# A nanobody on the helical face of bacteriohemerythrin

The surface this nanobody covers on bacteriohemerythrin is mostly helical, with a few loop residues at its edges. Leucines and isoleucines lie along the helices, bordered by lysine, arginine and glutamate.

Target sequence: MTYNEKIISMNNDLLDHQHKELFEISKKLSLMNQRHVGTKELKIVLRELLIMINRHFSDEEAFMREIEYPYINHHTRIHRKIILEIEEIIISEAKFVNIMTEKLNLVVQDFIFKHTAKEDSKIVKYYEEKFKK

Starting nanobody: QVQLQESGGGLVQAGGSLRLSCAASGSLDDVLRVGWYRQAPGKQRELLASISFVDMTNYADSVKDRFTISRDNAKNTVYLQINSLKPEDTAVYYCNSLTFVEDFGLEDYWGQGTQVTVSS

Modelled complex:
């Protein structure tokens, strides 16, 4: 399944670029599950994932504030739950890199494909109704 | 190989505040997260707060309105601000790091602890 066939645009170049970057991280996680991975490579990918997802959620939340999105508190709680799930997987699977990367890939893909379709699409709809005629 | 040293504990009156420090002997760049725990005599050690290397924080429900975790990367130090202290907060407070270790994945490192005593 390719990124371009399934991902809803936020009509925001920064946020859309960040979704593509998260998809590239998901591909890295999938490939790591198929081969031997050392601690150095694991650290690089985990750091990249946590930095990008935290930055993306922060930037998306700033966008919601800018447009006065009425359900920002609910959406922000979902973002926090996703970050906590990622951290819990890393902690619980710390000794089993293949299991960790598989579970992390599933969470990132669920965010990229399901969360954007269900939750981020509501932001896009609100923006278009309020600011685009 | 991170060595952790807690400080800032002591005797304080109920309603008071302390700032606990967890100083790391090396760079926090390899540290995935730092957690603050406490253990009262005869009780299990409990997690109070954690902060990841991207500054995402988490708090136990029992302390989330009174405690604040923060980090100062320039000093390689993580702080726990503990406010509105109650006698039941009396415990030894520990910091813990979950740290990347070359060729071995992730390891826990613990400090020696700092005593907090809250008098009524």
């Amino acid at each position: 399944m390719t990124y371009n066939e399934k991902i809803i645009s936020m009509n925001n170049d920064l946020l859309d670029h960040q979704h593509k970057e998260l998809f590239e991280i998901s591909k890295k996680l999938s490939l790591m599950n198929q081969r031997h991975v050392g601690t150095k490579e694991l650290k690089i990918v985990l750091r990249e994932l946590l930095i990008m997802i935290n930055r993306h959620f922060s930037d998306e939340e700033a966008f919601m504030r800018e447009i006065e999105y009425p359900y920002i508190n609910h959406h922000t709680r979902i973002h926090r739950k996703i970050i906590l799930e990622i951290e819990e997987i890393i902690i619980s699977e710390a000794k089993f890199v293949n299991i960790m990367t598989e579970k992390l890939n599933l969470v990132v893909q669920d965010f990229i494909f399901k969360h954007t379709a269900k939750e981020d699409s509501k932001i896009v709809k609100y923006y278009e109704e309020k600011f685009k005629k | 190989q991170v060595q952790l040293q807690e400080s800032g504990g002591g005797l304080v009156q109920a309603g008071g505040s302390l700032r606990l420090s967890c100083a790391a002997s090396g760079s926090l760049d390899d540290v995935l997260r730092v957690g603050w725990y406490r253990q009262a005599p005869g009780k299990q050690r409990e997690l109070l707060a954690s902060i990841s290397f991207v500054d995402m924080t988490n708090y136990a429900d029992s302390v989330k309105d009174r405690f604040t975790i923060s980090r100062d990367n320039a000093k390689n130090t993580v702080y726990l601000q503990i406010n509105s202290l109650k006698p039941e907060d009396t415990a030894v407070y520990y910091c813990n790091s979950l740290t990347f270790v070359e060729d071995f994945g992730l390891e826990d490192y613990w400090g020696q602890g700092t005593q907090v005593t809250v008098s009524s």

All structures, and the direction of every change in binding, come from computation and have not been checked by experiment. Residues are numbered sequentially along each chain, without an antibody numbering scheme. Each mutant is built on the incumbent, the best design so far, and compared with it.

## CDR3 around target Thr39

The double substitution E102D and G105D, both in CDR3, makes predicted binding weaker. In the starting design, binder Glu102 only grazes target Thr39, while the backbone of binder Gly105 hydrogen-bonds to it. The mutant cannot be placed on the target with confidence, so its contacts are unknown, and the loss cannot be assigned to either substitution from this pair. The starting design remains the incumbent.

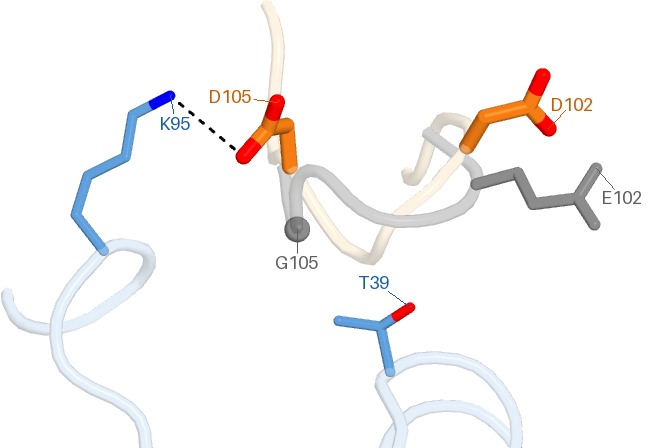
E102D and G105D near target Thr39 and Lys95, with old side chains in gray, new ones in orange and target residues in blue. Throughout, dashed lines are the polar contacts of just the one model drawn; a bond that most other predictions lack is treated as absent in the text.

With F100Q, also in CDR3, predicted affinity falls. Binder Phe100 lies against target Thr39, Lys43 and Leu46, where its ring can cover both a leucine and the hydrocarbon stem of a lysine. Polar glutamine is probably a poor replacement for that surface, although the modelled complex is too uncertain to show where it goes. Phe100 stays.

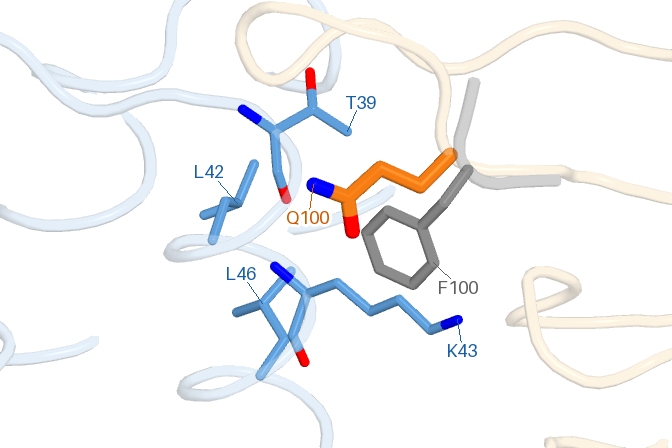
F100Q, laid onto the earlier design's pose, with target Thr39, Leu42, Lys43 and Leu46.

## CDR2 against target Arg47

F53L, in CDR2, gives stronger predicted binding. Binder Phe53 touches target Arg47, Leu50 and Ile51, whereas the smaller leucine keeps only Arg47. Elsewhere, binder Asp30 settles against target Lys43, binder Leu32 reaches target Ile91, and binder Arg33 forms a salt bridge with target Glu88. Binder Asn58 leaves target Leu84, and binder Glu107 loses its salt bridge to target Lys95.

Since position 53 itself makes fewer contacts, the benefit may come from a smaller side chain letting CDR1 sit more closely. This mutant becomes the incumbent.

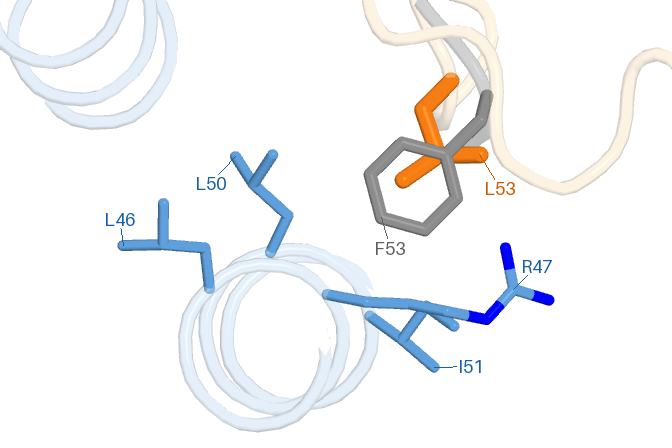
F53L beside target Leu46, Arg47, Leu50 and Ile51.

## CDR3 between target Thr39 and Ile91

Predicted affinity rises with V101S in CDR3. In the incumbent, binder Val101 hardly meets target Thr39, and serine does no more. The differences lie further along the loop, where binder Gly105 gains a backbone-to-backbone hydrogen bond with target Ala94 and binder Leu106 loses contact with target Ile90. Serine may suit a largely exposed position better than valine, or allow the loop a slightly different shape. Ser101 is carried forward.

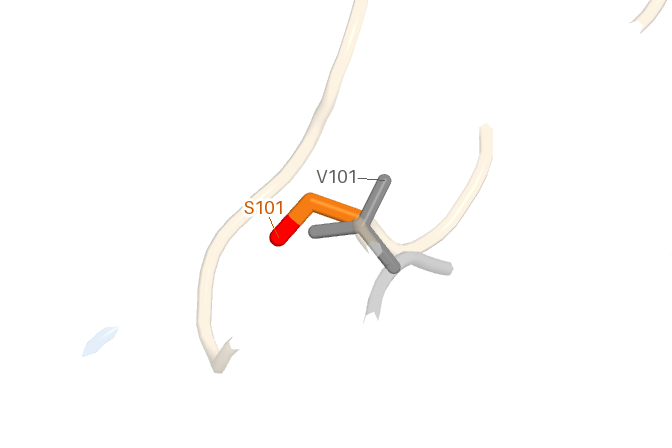
V101S, with no target residue close enough to be drawn.

F104I, in the same loop, leaves predicted binding about the same. The ring of binder Phe104 rests on target Gly38, Thr39, Leu42 and Val97. Isoleucine keeps Thr39 and Val97 and exchanges the others for Lys95, while the bond between binder Gly105 and target Ala94 disappears. This patch seems to accept either an aromatic or a branched nonpolar side chain. The incumbent keeps Phe104.

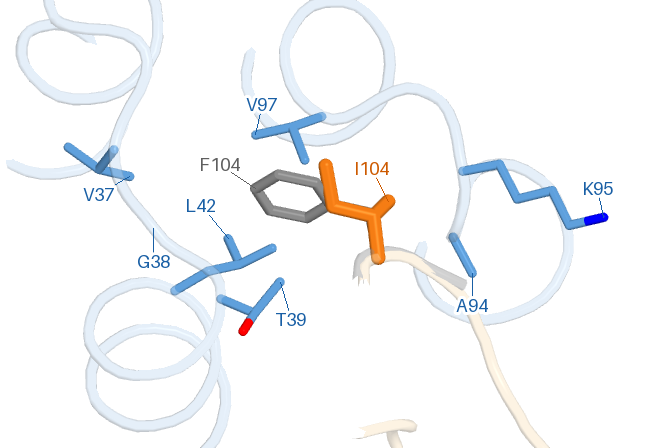
F104I among target Val37, Gly38, Thr39, Leu42, Ala94, Lys95 and Val97.

When the CDR3 substitution G105D is made alone, predicted affinity decreases sharply. The backbone hydrogen bond from binder Gly105 to target Ala94 is lost, and the aspartate only brushes target Lys95, with no salt bridge. Binder Phe104 moves off target Gly38 and onto Lys43 and Leu46, while binder Phe100 loses its hold on that leucine.

Glycine can adopt backbone angles that other residues find costly, and the loop may need that freedom or simply lack room for a side chain. Either would also fit the earlier double mutant. Gly105 is retained.

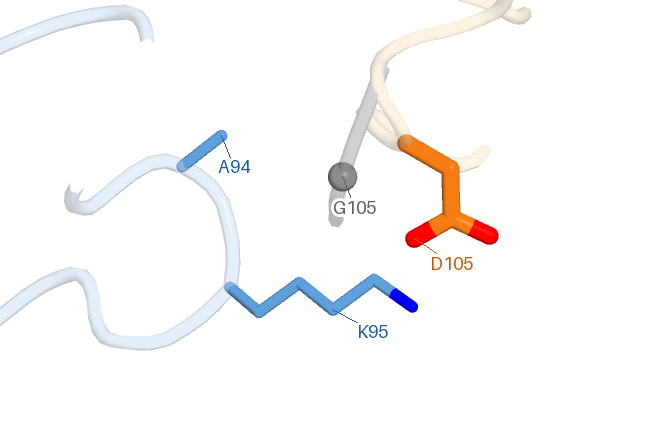
G105D next to target Ala94 and Lys95.

L98K, near the start of CDR3, has little effect on predicted affinity. Binder Leu98 leans on target Ile91, and lysine does too, presumably through its long hydrocarbon stem. Binder Arg33 gains a salt bridge to target Glu87 and contact with Ile91. Against that, binder Asp30 loses a salt bridge to target Arg47, and binder Phe104 leaves target Leu42. The exchanges appear to cancel, and Leu98 stays.

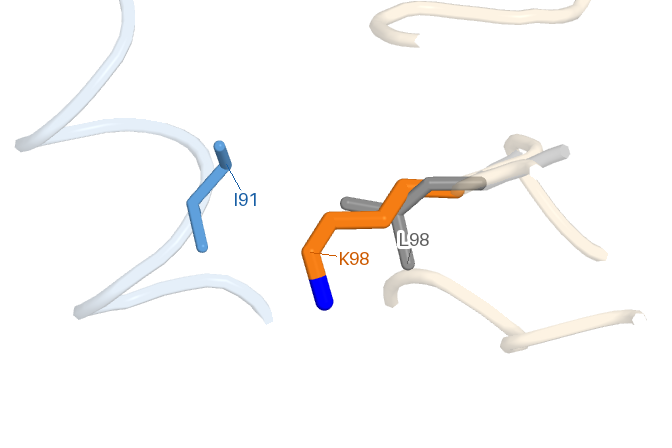
L98K against target Ile91.

## CDR1 and CDR2 across the helices

Predicted binding is essentially unchanged by D29G in CDR1. The backbone of binder Asp29 hydrogen-bonds to target Arg47, which glycine only skims. Meanwhile, binder Leu53 picks up target Leu50, and the backbone of binder Ser101 bonds to target Lys43. The aspartate looks dispensable, perhaps because these new contacts compensate, but the substitution is not adopted.

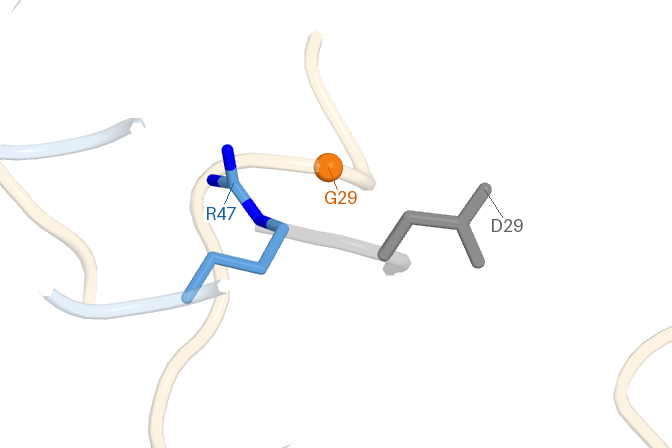
D29G near target Arg47.

For M56W in CDR2, predicted binding is much weaker. Binder Met56 fits against target Arg80, Ile83 and Leu84. Tryptophan keeps the first two and adds a hydrogen bond to target Asn54, but it loses Leu84, and the salt bridge from binder Asp30 to target Arg47 also breaks. A flexible methionine can follow the contours of a helix, whereas a rigid double ring may disturb how the whole nanobody sits. Met56 remains.

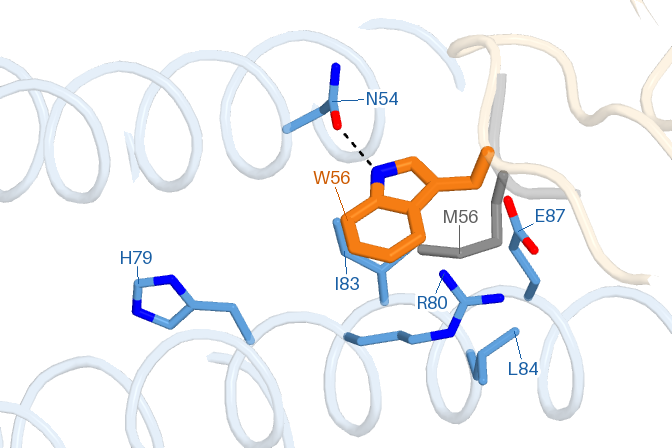
M56W with target Asn54, His79, Arg80, Ile83, Leu84 and Glu87.

R33L, in CDR1, increases predicted affinity. In this incumbent, binder Arg33 makes only glancing contact with target Glu88 and Ile91. Leucine packs directly against Ile91, plausibly a better use of the position than a charge with no firm partner.

The pose also shifts, so the gain may not be purely local. The backbone hydrogen bond of binder Asp29 moves from target Arg47 to Lys43, and binder Asp30 loses its salt bridge to Arg47. Binder Ser50 takes over from Ser52 in bonding to target Glu87, and binder Met56 reaches target Asn54. The Leu33 mutant is the new incumbent.

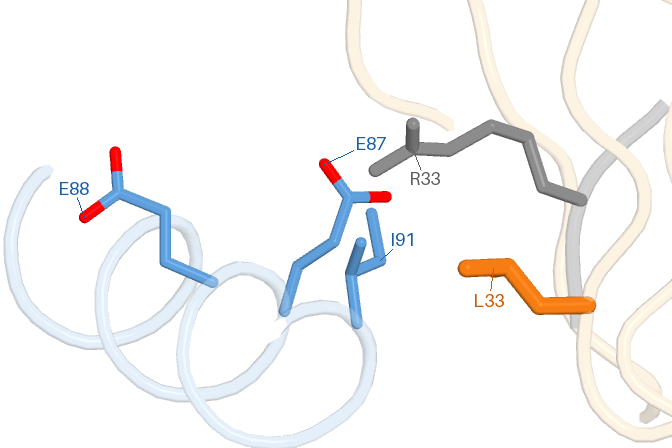
R33L facing target Glu87, Glu88 and Ile91.

## The two flanks of CDR3

F100W brings a steep fall in predicted affinity. Binder Phe100 now contacts target Thr39, Leu42, Lys43 and Leu46, and tryptophan holds only the last two. Binder Asp29 loses its backbone bond to target Lys43, and a salt bridge between binder Glu107 and target Lys95 does not make up the difference. Taken with the glutamine mutant, this suggests a site that needs both the nonpolar character and the size of phenylalanine, which is kept.

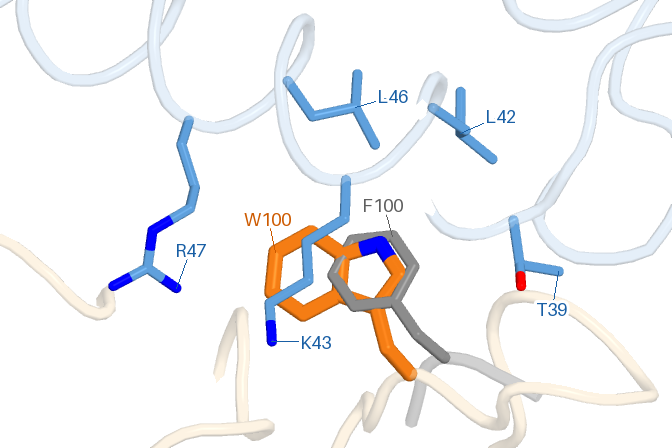
F100W among target Thr39, Leu42, Lys43, Leu46 and Arg47.

With D108I, at the far end of CDR3, predicted binding is far weaker. Binder Asp108 scarcely reaches target Lys95, while isoleucine makes a new contact with target Ala94. Over in CDR2, binder Asn58 loses its hydrogen bond to target Arg80 and its contact with Glu87. The local contacts do not explain so large a loss, though the aspartate might support the loop's shape or offset the nearby positive charge. Asp108 stays.

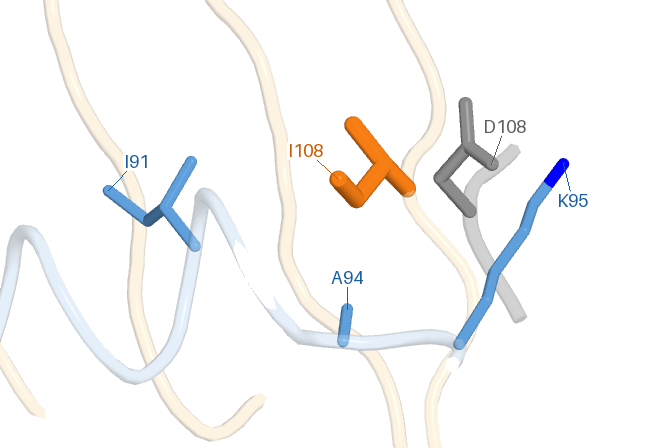
D108I near target Ile91, Ala94 and Lys95.

## CDR2 and CDR3 along target Leu50, Glu87 and Ala94

Predicted affinity holds about level with S52I in CDR2. Binder Ser52 is only just in touch with target Leu50, whereas isoleucine packs against both Leu50 and Glu87, and binder Leu53 also gains Leu50. However, binder Val54 loses target Leu50 and Ile51, and binder Asn58 loses its bond to target Arg80. Packing seems to be redistributed with no net gain, so the incumbent stands.

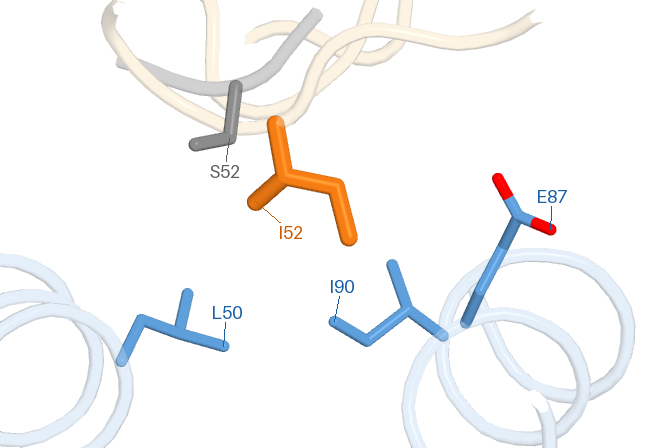
S52I with target Leu50, Glu87 and Ile90.

Combining S52I with L106I in CDR3 makes predicted binding stronger. Binder Ile52 now reaches target Ile90 as well as Leu50 and Glu87. Binder Leu106 rests on target Ala94 and Met100, and isoleucine, branching closer to the backbone, adds Val97. Binder Ser50 gains packing against target Glu87, and binder Leu53 takes up target Leu50 and Ile51 as Val54 releases them.

The two isoleucines may together fill the nonpolar surface more completely. S52I alone is neutral, but L106I is not tested alone, so it could act independently or need its partner. Both enter the incumbent.

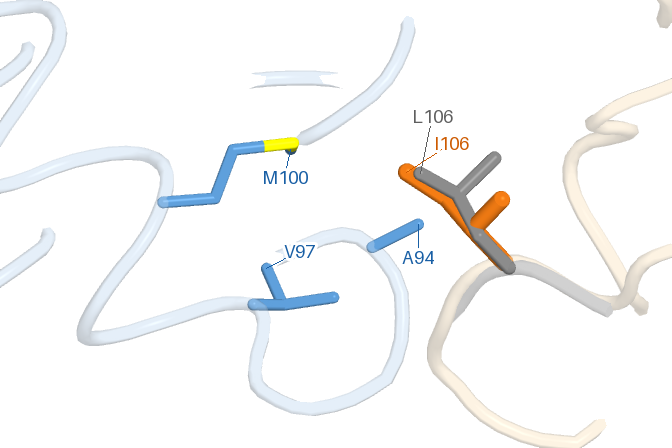
L106I against target Ala94, Val97 and Met100.

D55S, in CDR2, makes no appreciable difference to predicted binding. Binder Asp55 hydrogen-bonds to target Asn54, and the serine does likewise, suggesting that this contact needs a polar group but no charge. Binder Gly105 loses a backbone bond to target Thr39 at no evident cost. Asp55 is kept.

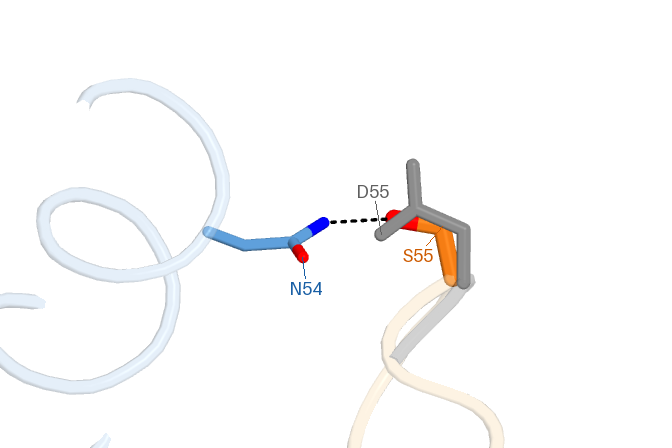
D55S beside target Asn54.

## The whole interface

The best design carries R33L, S52I, F53L, V101S and L106I. Its predicted binding is much stronger than that of the starting nanobody, and its interface is modelled with confidence.

Final nanobody: QVQLQESGGGLVQAGGSLRLSCAASGSLDDVLLVGWYRQAPGKQRELLASIILVDMTNYADSVKDRFTISRDNAKNTVYLQINSLKPEDTAVYYCNSLTFSEDFGIEDYWGQGTQVTVSS

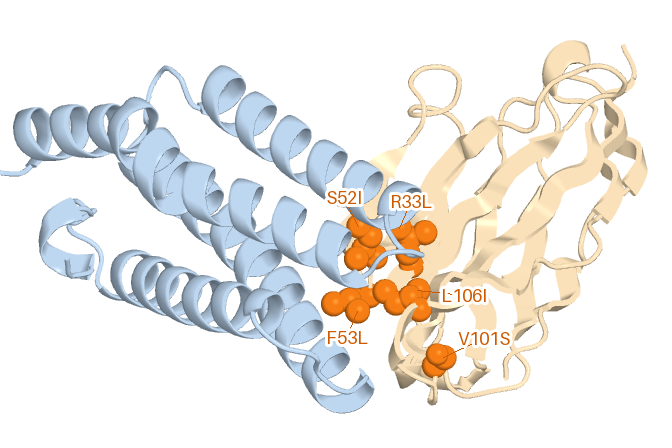
The final complex, with the target in pale blue, the binder in pale orange and side chains that differ from the start as orange spheres.

The predictions favor medium-sized nonpolar side chains across these helices. Binder Leu32, Leu33 and Leu98 cover target Ile90 and Ile91, binder Ile52 and Leu53 meet the area around target Leu50, and binder Ile106 rests on target Ala94, Val97 and Met100. The most shape-sensitive side chains appear to be binder Phe100, against target Thr39, Leu42, Lys43 and Leu46, and the flexible binder Met56, beside target Ile83.

Polar contacts border this core. Binder Asp29 and Asp30 engage target Lys43, binder Ser50 bonds to target Glu87, binder Asp55 to target Asn54, and binder Thr57 and Asn58 to target Arg80. The CDR3 backbone holds target Thr39, and the models prefer serine at binder position 101, glycine at 105 and aspartate at 108. Binder positions 29, 55, 98 and 104 each tolerate the one alternative tried.

The predictions argue against tryptophan at binder position 56 or 100, glutamine at 100, aspartate at 105 and isoleucine at 108. On this surface, a new contact appears to help only when the neighboring loops still fit.